Designing a minibinder against archease

A tyrosine on a loop of archease marks one side of the site in question. Near it lie a helix rich in acidic residues and, beyond that, a stretch of strand and loop with small nonpolar side chains and two neighboring arginines. This archease comes from an unclassified member of the Acidobacteriota, and the sequence may cover only one domain.

Target: MPFRFIDHTGDVGFELEGGTLAELLSEAVAAFACTLTDRERLGSAESRELELAAPAPDLLLHALLEELLYLFERDGFLAREGRMELAGERPWRLRARLAGECRDPQRLPLKLLVKGITYHQLAVAERDGGFHGRVLLDI

Starting binder, a helical design of 71 residues: MEDRSERKKELMKALKELFFALEESSDEEEQEEIVEEIKEVLQEAYDIDPDFSKAMPRFLFELYEEAERRQ

The two are predicted to dock like this:
């Protein structure tokens, strides 16, 4: 199961799995979309590109989610999916190609209002031949 | 007030110093400890002003563009 929602003990967010870091970051895009809306109804005809750099995988995950939230807040854009190209370590550099749509509130109501992406319990760890990630959201 | 603005400036300075220390580290355990400290500083900044984190992707990207120019 590539991601799992956290919504007990008063925390809201998700946990992520991927065979590679790039796959984990792609799952983060899907998880964020599912958090905000009914992802199965989200189209993918519009695109955006992002370039990011971070000194650790945890901070790269956070930076990606901050950019997803920013695109939503600015344009109403919600990415259904993302393709990730990673280069280097320290820093990790990411080029993300996002596919989605600018949300029509009448067709795609929001499930949650996300105020921000916290750093609390933020983690990405390599284990068992893959990557695990965790992020909590401020609602 | 001015206190929150001054604290944010202090946190940004501390953050930049931590990023530099991480770049200089070659010990994996030390690197992990520095990353945890970075996240603590970032969470404190977030608690003061949640909009603080919205600038972080740009800040990090520019930080590493500057570091690349120094090489």
């Amino acid at each position: 199961m590539p991601f799992r929602f956290i919504d007990h003990t008063g925390d809201v967010g998700f946990e992520l799995e991927g065979g590679t870091l790039a796959e984990l970051l792609s799952e983060a895009v899907a998880a964020f979309a599912c958090t905000l809306t009914d992802r199965e109804r989200l189209g993918s005809a519009e695109s955006r590109e992002l370039e990011l750099a971070a000194p650790a995988p945890d901070l790269l995950l956070h930076a990606l989610l901050e950019e997803l939230l920013y695109l939503f807040e600015r344009d109403g854009f919600l990415a259904r999916e993302g393709r990730m190209e990673l280069a280097g370590e320290r820093p990790w550099r990411l080029r993300a190609r996002l596919a989605g749509e600018c949300r029509d509130p009448q067709r795609l109501p929001l499930k949650l209002l996300v105020k921000g992406i916290t750093y609390h319990q933020l983690a990405v760890a390599e284990r068992d031949g893959g990557f695990h990630g965790r992020v909590l959201l401020d609602i | 007030m001015e206190d929150r603005s001054e604290r944010k400036k202090e946190l940004m300075k501390a953050l930049k110093e931590l990023f530099f220390a991480l770049e200089e580290s070659s010990d994996e355990e030390e690197q992990e400890e520095i990353v945890e400290e970075i996240k603590e500083v970032l969470q404190e900044a977030y608690d003061i002003d949640p909009d603080f984190s919205k600038a972080m992707p740009r800040f990090l990207f520019e930080l590493y563009e500057e570091a690349e120019r120094r090489q």

All structures and binding outcomes here are computed, and none comes from an experiment. The binder presents mainly its second helix to the target's Tyr119 and Asp58, and its third helix to the stretch from Glu51 to Pro55 and to Arg93. Every swap is in the binder, and each mutant is compared with the parent, the best design up to that point.

1. F61A+E65L changes two residues on the third helix: Phe61, which lies across the target's Glu51, Leu52 and Ala53, and Glu65, which forms a salt bridge with its Arg93. The mutant scores below the parent. Neither replacement keeps a steady contact, and the binder's Pro57 and Tyr64 also lose some packing. Removing both a broad nonpolar surface and a charge pair probably explains the drop, though their shares cannot be separated.

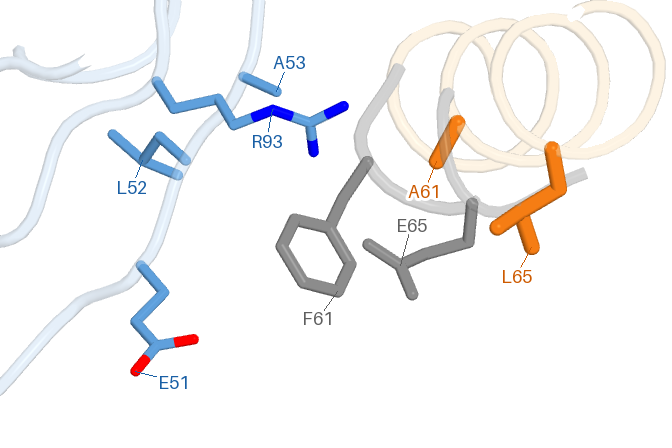
F61A+E65L beside the target's Glu51, Leu52, Ala53 and Arg93, with old side chains in gray, new ones in orange and target residues in blue. Dashes in these pictures mark polar contacts in a single prediction; some don't hold up in repeat predictions, and the text doesn't count them.

2. S25R+L42W replaces Ser25, a loop residue with no steady target contact, and Leu42, which rests against the target's Tyr119 from the second helix. The pair is expected to hurt badly. Arg25 finds no partner. Trp42 keeps the packing and adds a hydrogen bond to Tyr119, but the binder's Tyr46 loses the target's Thr118. The large indole may be disturbing the fit one turn along the helix.

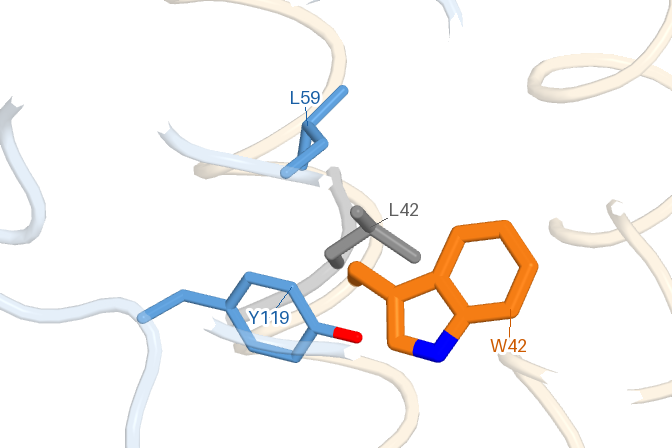
L42W with the target's Leu59 and Tyr119.

3. E23K+S53N alters Glu23, on the first helix and clear of the target, and Ser53, on the third and just grazing the target's Tyr119. This mutant scores lower than the parent. Lys23 brushes the target's Arg90, while Asn53 hydrogen-bonds to its Glu66, Tyr119 and Ile117 backbone. Meanwhile the binder's Phe61 loses Glu51 and Leu52, and Tyr46 loses Thr118. The new polar contacts seem to be bought with aromatic packing, a poor trade.

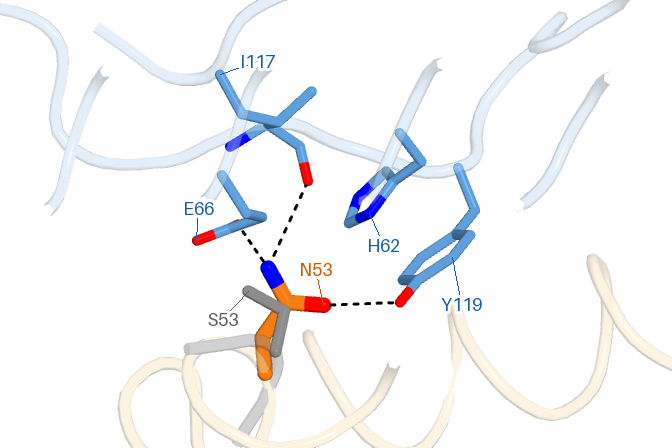
S53N among the target's His62, Glu66, Ile117 and Tyr119.

4. Q31D+I38F acts on the second helix, where Gln31 leans on the target's Arg90 and Ile38 only skims its Leu59. The result scores far below the parent. Yet Asp31 makes a salt bridge with Arg90, and Phe38 reaches both Pro55 and Leu59, so the contacts do not explain the loss. One possibility is that the ring fits poorly among the binder's own helices.

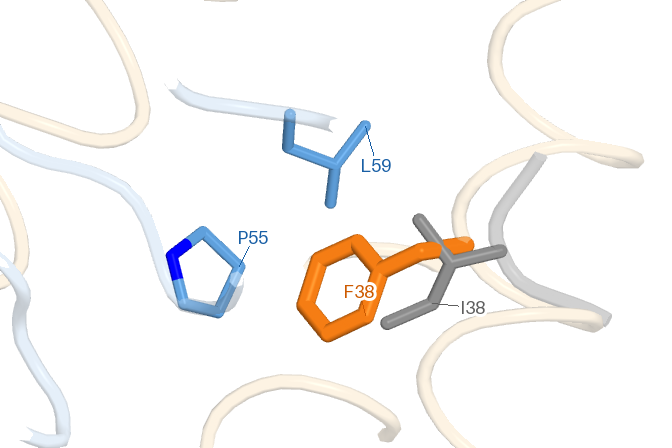
I38F next to the target's Pro55 and Leu59.

5. Q43A+S53R removes Gln43, which lies against the target's Tyr119 and hydrogen-bonds to the backbone there and at His120, and replaces the lightly touching Ser53. Together they are expected to hurt a great deal. Ala43 hardly reaches Tyr119. Arg53 pairs with the target's Glu66, bonds to the Lys115 backbone and covers Gly116, which the binder's Tyr46 gives up. As with asparagine, a larger residue at 53 coincides with poorer Tyr46 packing, although the shortened 43 could also be responsible.

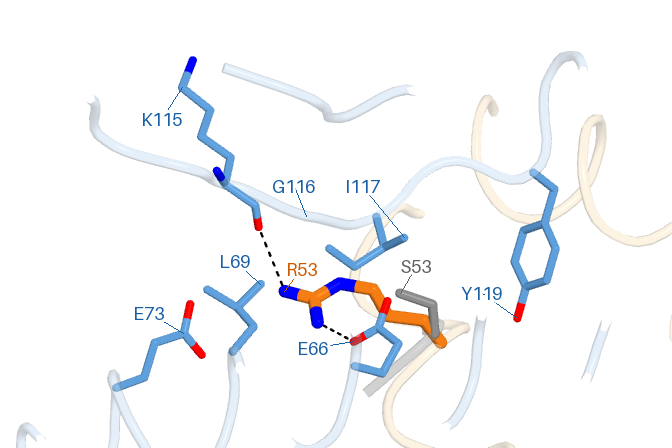
S53R with the target's Glu66, Lys115, Gly116 and their neighbors.

6. Q43K+P57M swaps that same Gln43, with its backbone hydrogen bonds, and Pro57, which sits against the target's Ala63 from the third helix. The mutant scores above the parent, and both swaps are carried forward. Lys43 still lies along Tyr119 without those bonds, and Met57 only grazes the target's Leu59, Ala63 and Tyr119. The gains appear elsewhere: the binder's Lys54 pairs with Glu66 and its Leu60 meets Pro55, though Tyr46 loses Gly116. Replacing a proline may let the third helix settle differently, but neither swap is tested alone.

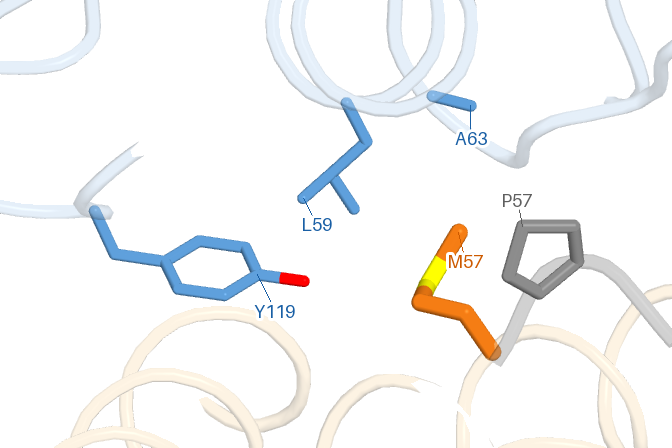
P57M near the target's Leu59, Ala63 and Tyr119, with the old binder laid onto the new pose.

7. E28L+Q31R concerns two second-helix residues near the target's Arg90: Glu28 just reaches it, and Gln31 now hydrogen-bonds to it as well as leaning on it. The mutant scores level with the parent, which stays in place. Leu28 has no steady contact, and Arg31 lies against Arg90 despite their like charges. This edge of the interface appears forgiving, perhaps because water can screen the charges.

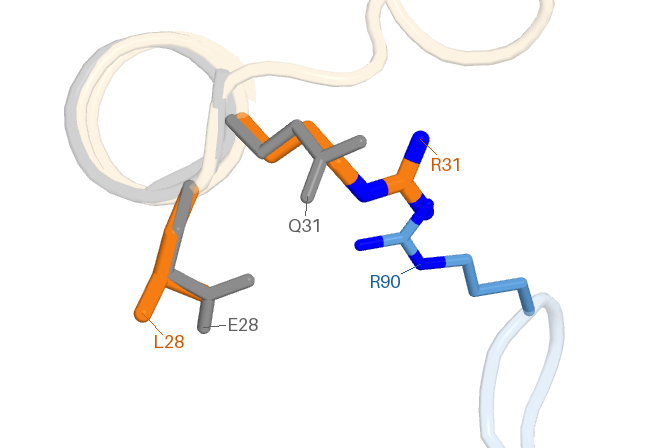
E28L+Q31R around the target's Arg90.

8. L22W+Y46F changes Leu22, on the first helix and now against the target's Arg90, and Tyr46, which covers its Ile117, Thr118 and Tyr119 and hydrogen-bonds to Asp138. These swaps are expected to hurt severely. Phe46 retains the packing but has no hydroxyl to offer Asp138. Trp22 adds contact with the target's Pro91, while the binder's Leu60 leaves Pro55. A carboxylate left facing a nonpolar ring is a plausible cost, as is displacement by the bulky tryptophan.

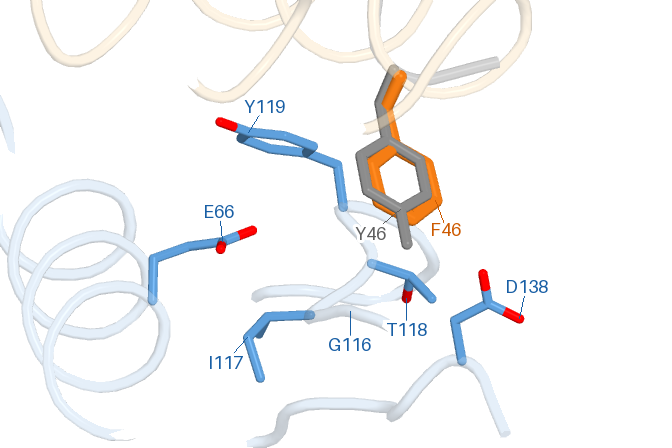
Y46F with the target's Ile117, Thr118, Tyr119 and Asp138.

9. L42K+F61W replaces Leu42, now touching both Leu59 and Tyr119 of the target, and Phe61, on its Glu51 to Ala53 strand. The mutant falls far below the parent. Lys42 keeps only Tyr119, Trp61 trades Glu51 for Arg93, and the binder's Lys54 and Tyr64 lose polar links to Glu66 and Arg93. Lysine likely suits the nonpolar spot poorly, and the larger ring may shift the third helix.

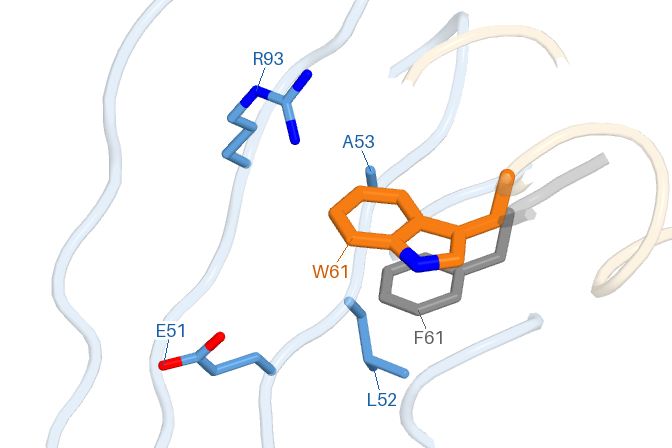
F61W beside the target's Glu51, Leu52, Ala53 and Arg93.

10. V35A+F61L trims Val35, a second-helix residue now against the target's Pro55, and takes the ring from Phe61 on the strand. A large drop follows, with the mutant scoring well below the parent. Ala35 still touches Pro55, but Leu61 misses Glu51, and the binder's Glu65 loses its bridge to Arg93. Its Glu32 gains one to Arg90, while its Glu36 comes close to the like-charged Asp58. The smaller side chains probably let the binder slip into a less complementary position.

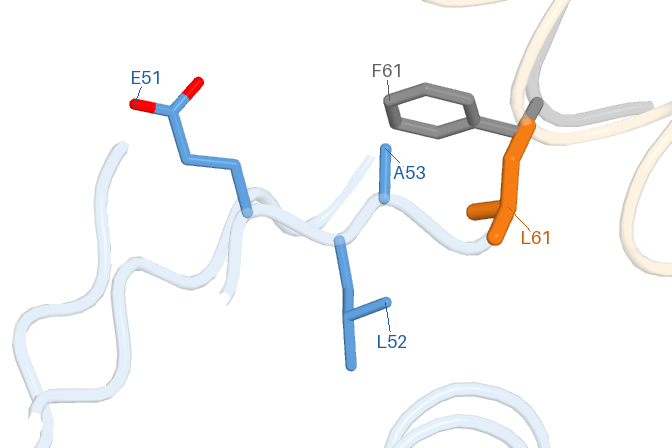
F61L with the target's Glu51, Leu52 and Ala53.

11. Q31N+I38L shortens Gln31, hydrogen-bonded to the target's Arg90, and reshapes Ile38, which skims its Pro55 and Leu59. The expected harm is large. Asn31 touches Arg90 without the hydrogen bond, and Leu38 rests on Pro55, changes that seem too small to account for it. Arg31 lacked that bond at no evident cost, so suspicion falls on position 38, or on a short side chain at 31. Both features are shared with mutant 4.

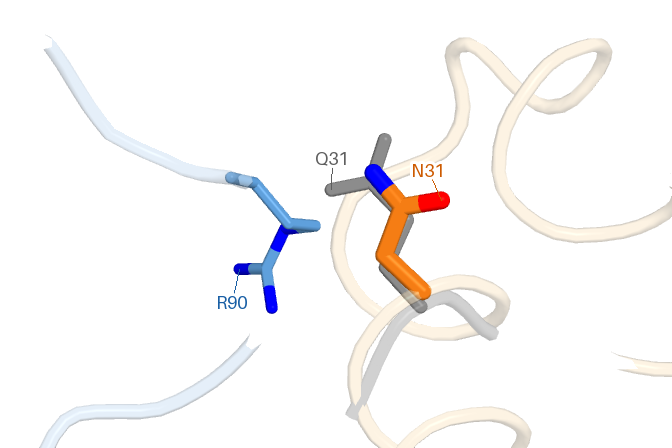
Q31N beside the target's Arg90.

12. E65Y+E68D changes the two third-helix glutamates that form salt bridges with the target's Arg93. The mutant scores below the parent. Asp68 preserves its bridge, whereas Tyr65 makes no steady contact. Losing the charge pair at 65 is a likely cause, consistent with mutant 1, though aspartate is also a poorer helix former than glutamate.

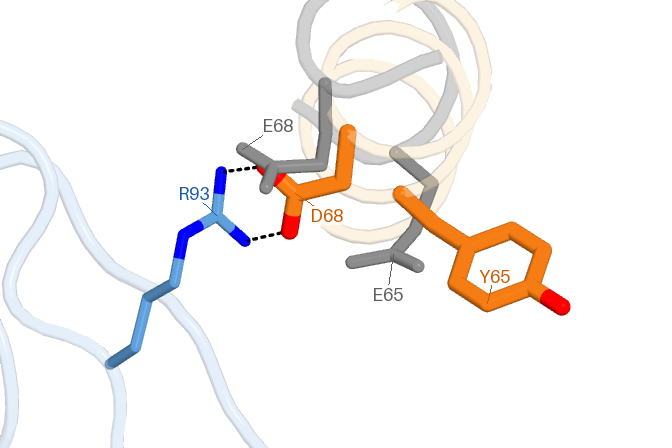
E65Y+E68D around the target's Arg93.

13. Y46H+Y64M replaces Tyr46, with its loop packing and bond to the target's Asp138, and Tyr64, which spans the target's Ala53, Ala54, Pro55 and Pro91 and has a backbone hydrogen bond with Arg93. The combination is expected to hurt greatly. His46 retains only Tyr119, Met64 loses Pro91 and the hydrogen bond, and the binder's Phe61 comes off Leu52. Less coverage at both ends of the site probably outweighs the few contacts gained along the second helix.

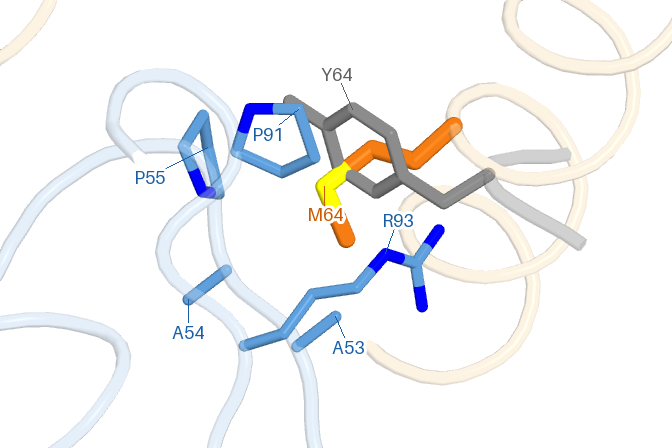
Y64M with the target's Ala53, Ala54, Pro55, Pro91 and Arg93.

14. Y64F+E68K takes the hydroxyl from Tyr64, on the target's alanine and proline patch, and reverses the charge of Glu68, a partner of its Arg93. The pair is expected neither to help nor to hurt appreciably, and the parent is kept. Phe64 reproduces the tyrosine's contacts, and Lys68 lies against Arg93 despite the like charge. The ring appears to be what matters at 64, and the bridge from 68 looks dispensable.

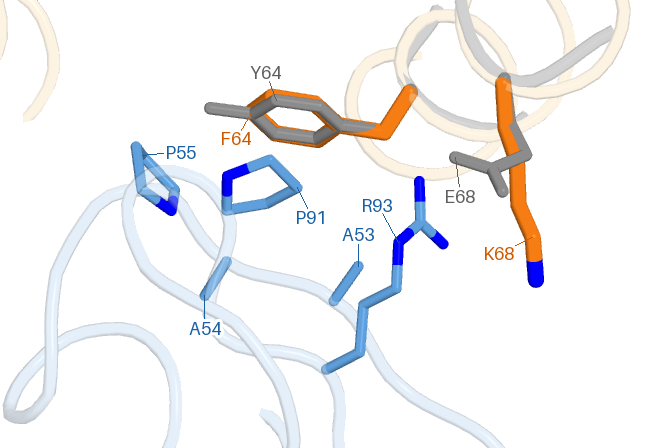
Y64F+E68K with the target's Ala53 to Pro55, Pro91 and Arg93.

15. K39L+E68D changes Lys39, which pairs with the target's Asp58 and lies against its Leu59 from the second helix, and shortens Glu68 opposite Arg93. This mutant scores far below the parent, and its placement is too uncertain for contacts to be read. Since Asp68 kept its bridge in mutant 12, where the drop was milder, the missing positive charge at 39 is the likelier cause.

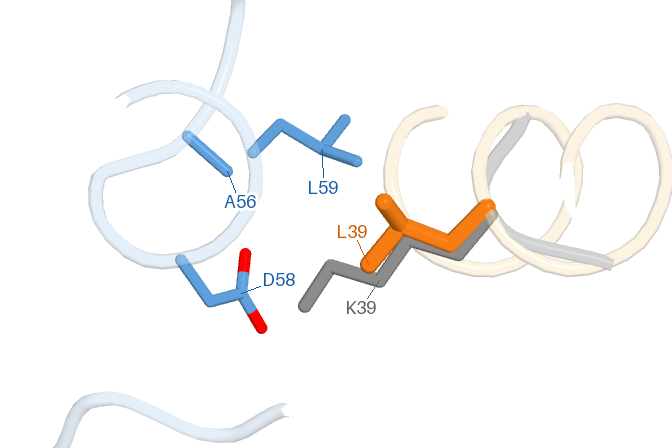
K39L near the target's Ala56, Asp58 and Leu59, with the mutant laid onto the parent's pose.

16. F61V+E68I puts beta-branched residues in place of Phe61, on the target's strand, and Glu68, bridged to its Arg93. The swaps are expected to hurt heavily, and again no reliable binding arrangement emerges. Given that 68 accepted lysine, the lost ring at 61 is the main suspect. Two beta-branched residues may also weaken the helix.

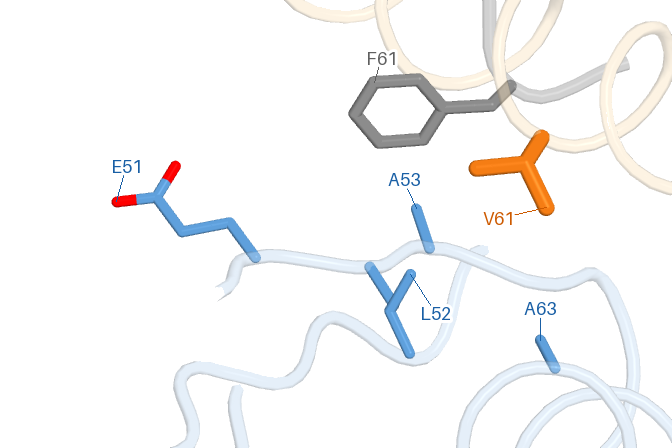
F61V with the target's Glu51, Leu52, Ala53 and Ala63.

17. P50H+K54R alters the start of the third helix, where Pro50 has no steady target contact and Lys54 pairs with the target's Glu66. The pair is expected to help, and both swaps are kept. His50 hydrogen-bonds to Glu66 and the Lys115 backbone and touches Gly116. Arg54 bridges both Glu66 and Glu73 and lies against Tyr70. The binder's Tyr46 regains Gly116, while its Lys39 loses some packing with Asp58 but keeps the salt bridge. The likely benefit is better engagement of the acidic helix without sacrificing aromatic packing, though the credit cannot be divided.

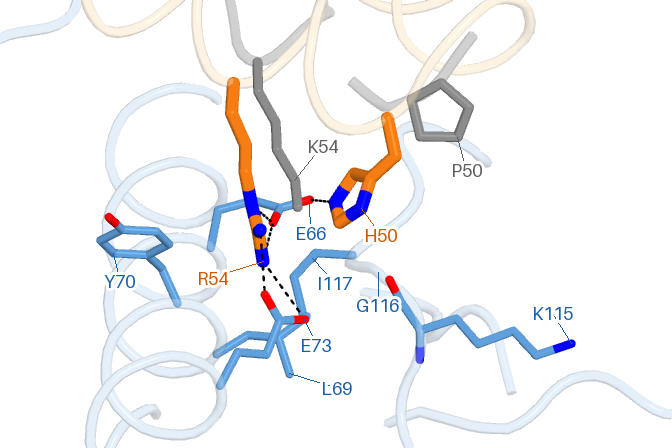
P50H+K54R with the target's Glu66, Tyr70, Glu73, Lys115 and Gly116.

The best design is Q43K+P50H+K54R+P57M, which scores above the start and has a confidently predicted interface.

Final binder: MEDRSERKKELMKALKELFFALEESSDEEEQEEIVEEIKEVLKEAYDIDHDFSRAMMRFLFELYEEAERRQ

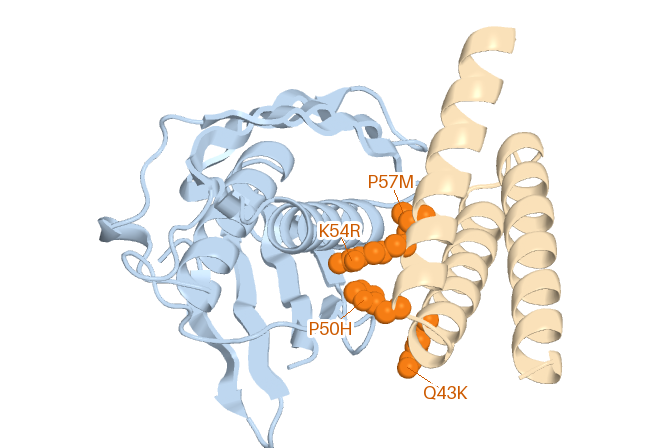
The whole final complex, with the target in pale blue, the binder in pale orange and the side chains that differ from the start as orange spheres.

The predictions favor a binder with three aromatic anchors: tyrosine at 46, covering the target's Gly116 to Tyr119 and bonding to Asp138; phenylalanine at 61, on Glu51 to Ala53; and tyrosine or phenylalanine at 64, over Ala53 to Pro55 and Pro91. Between them, they favor leucine at 42 against the target's Leu59 and Tyr119, a long side chain such as lysine at 43, and methionine at 57 alongside it in the design.

The preferred polar contacts are Lys39 with the target's Asp58, His50 and Arg54 with its acidic helix around Glu66 and Glu73, and Glu65 with its Arg93. The binder's Arg58 also pairs with the target's Glu67, though it is never varied. Positions 28 and 68, and 31 if it stays long, appear more tolerant.

The predictions argue against resizing Phe61, replacing Tyr46, Leu42 or Ile38, enlarging Ser53, and removing the charge at 39 or 65. Because all swaps come in pairs, these assignments remain inferences. A new hydrogen bond or salt bridge is not enough by itself, and is least promising when it costs an aromatic anchor some of its packing.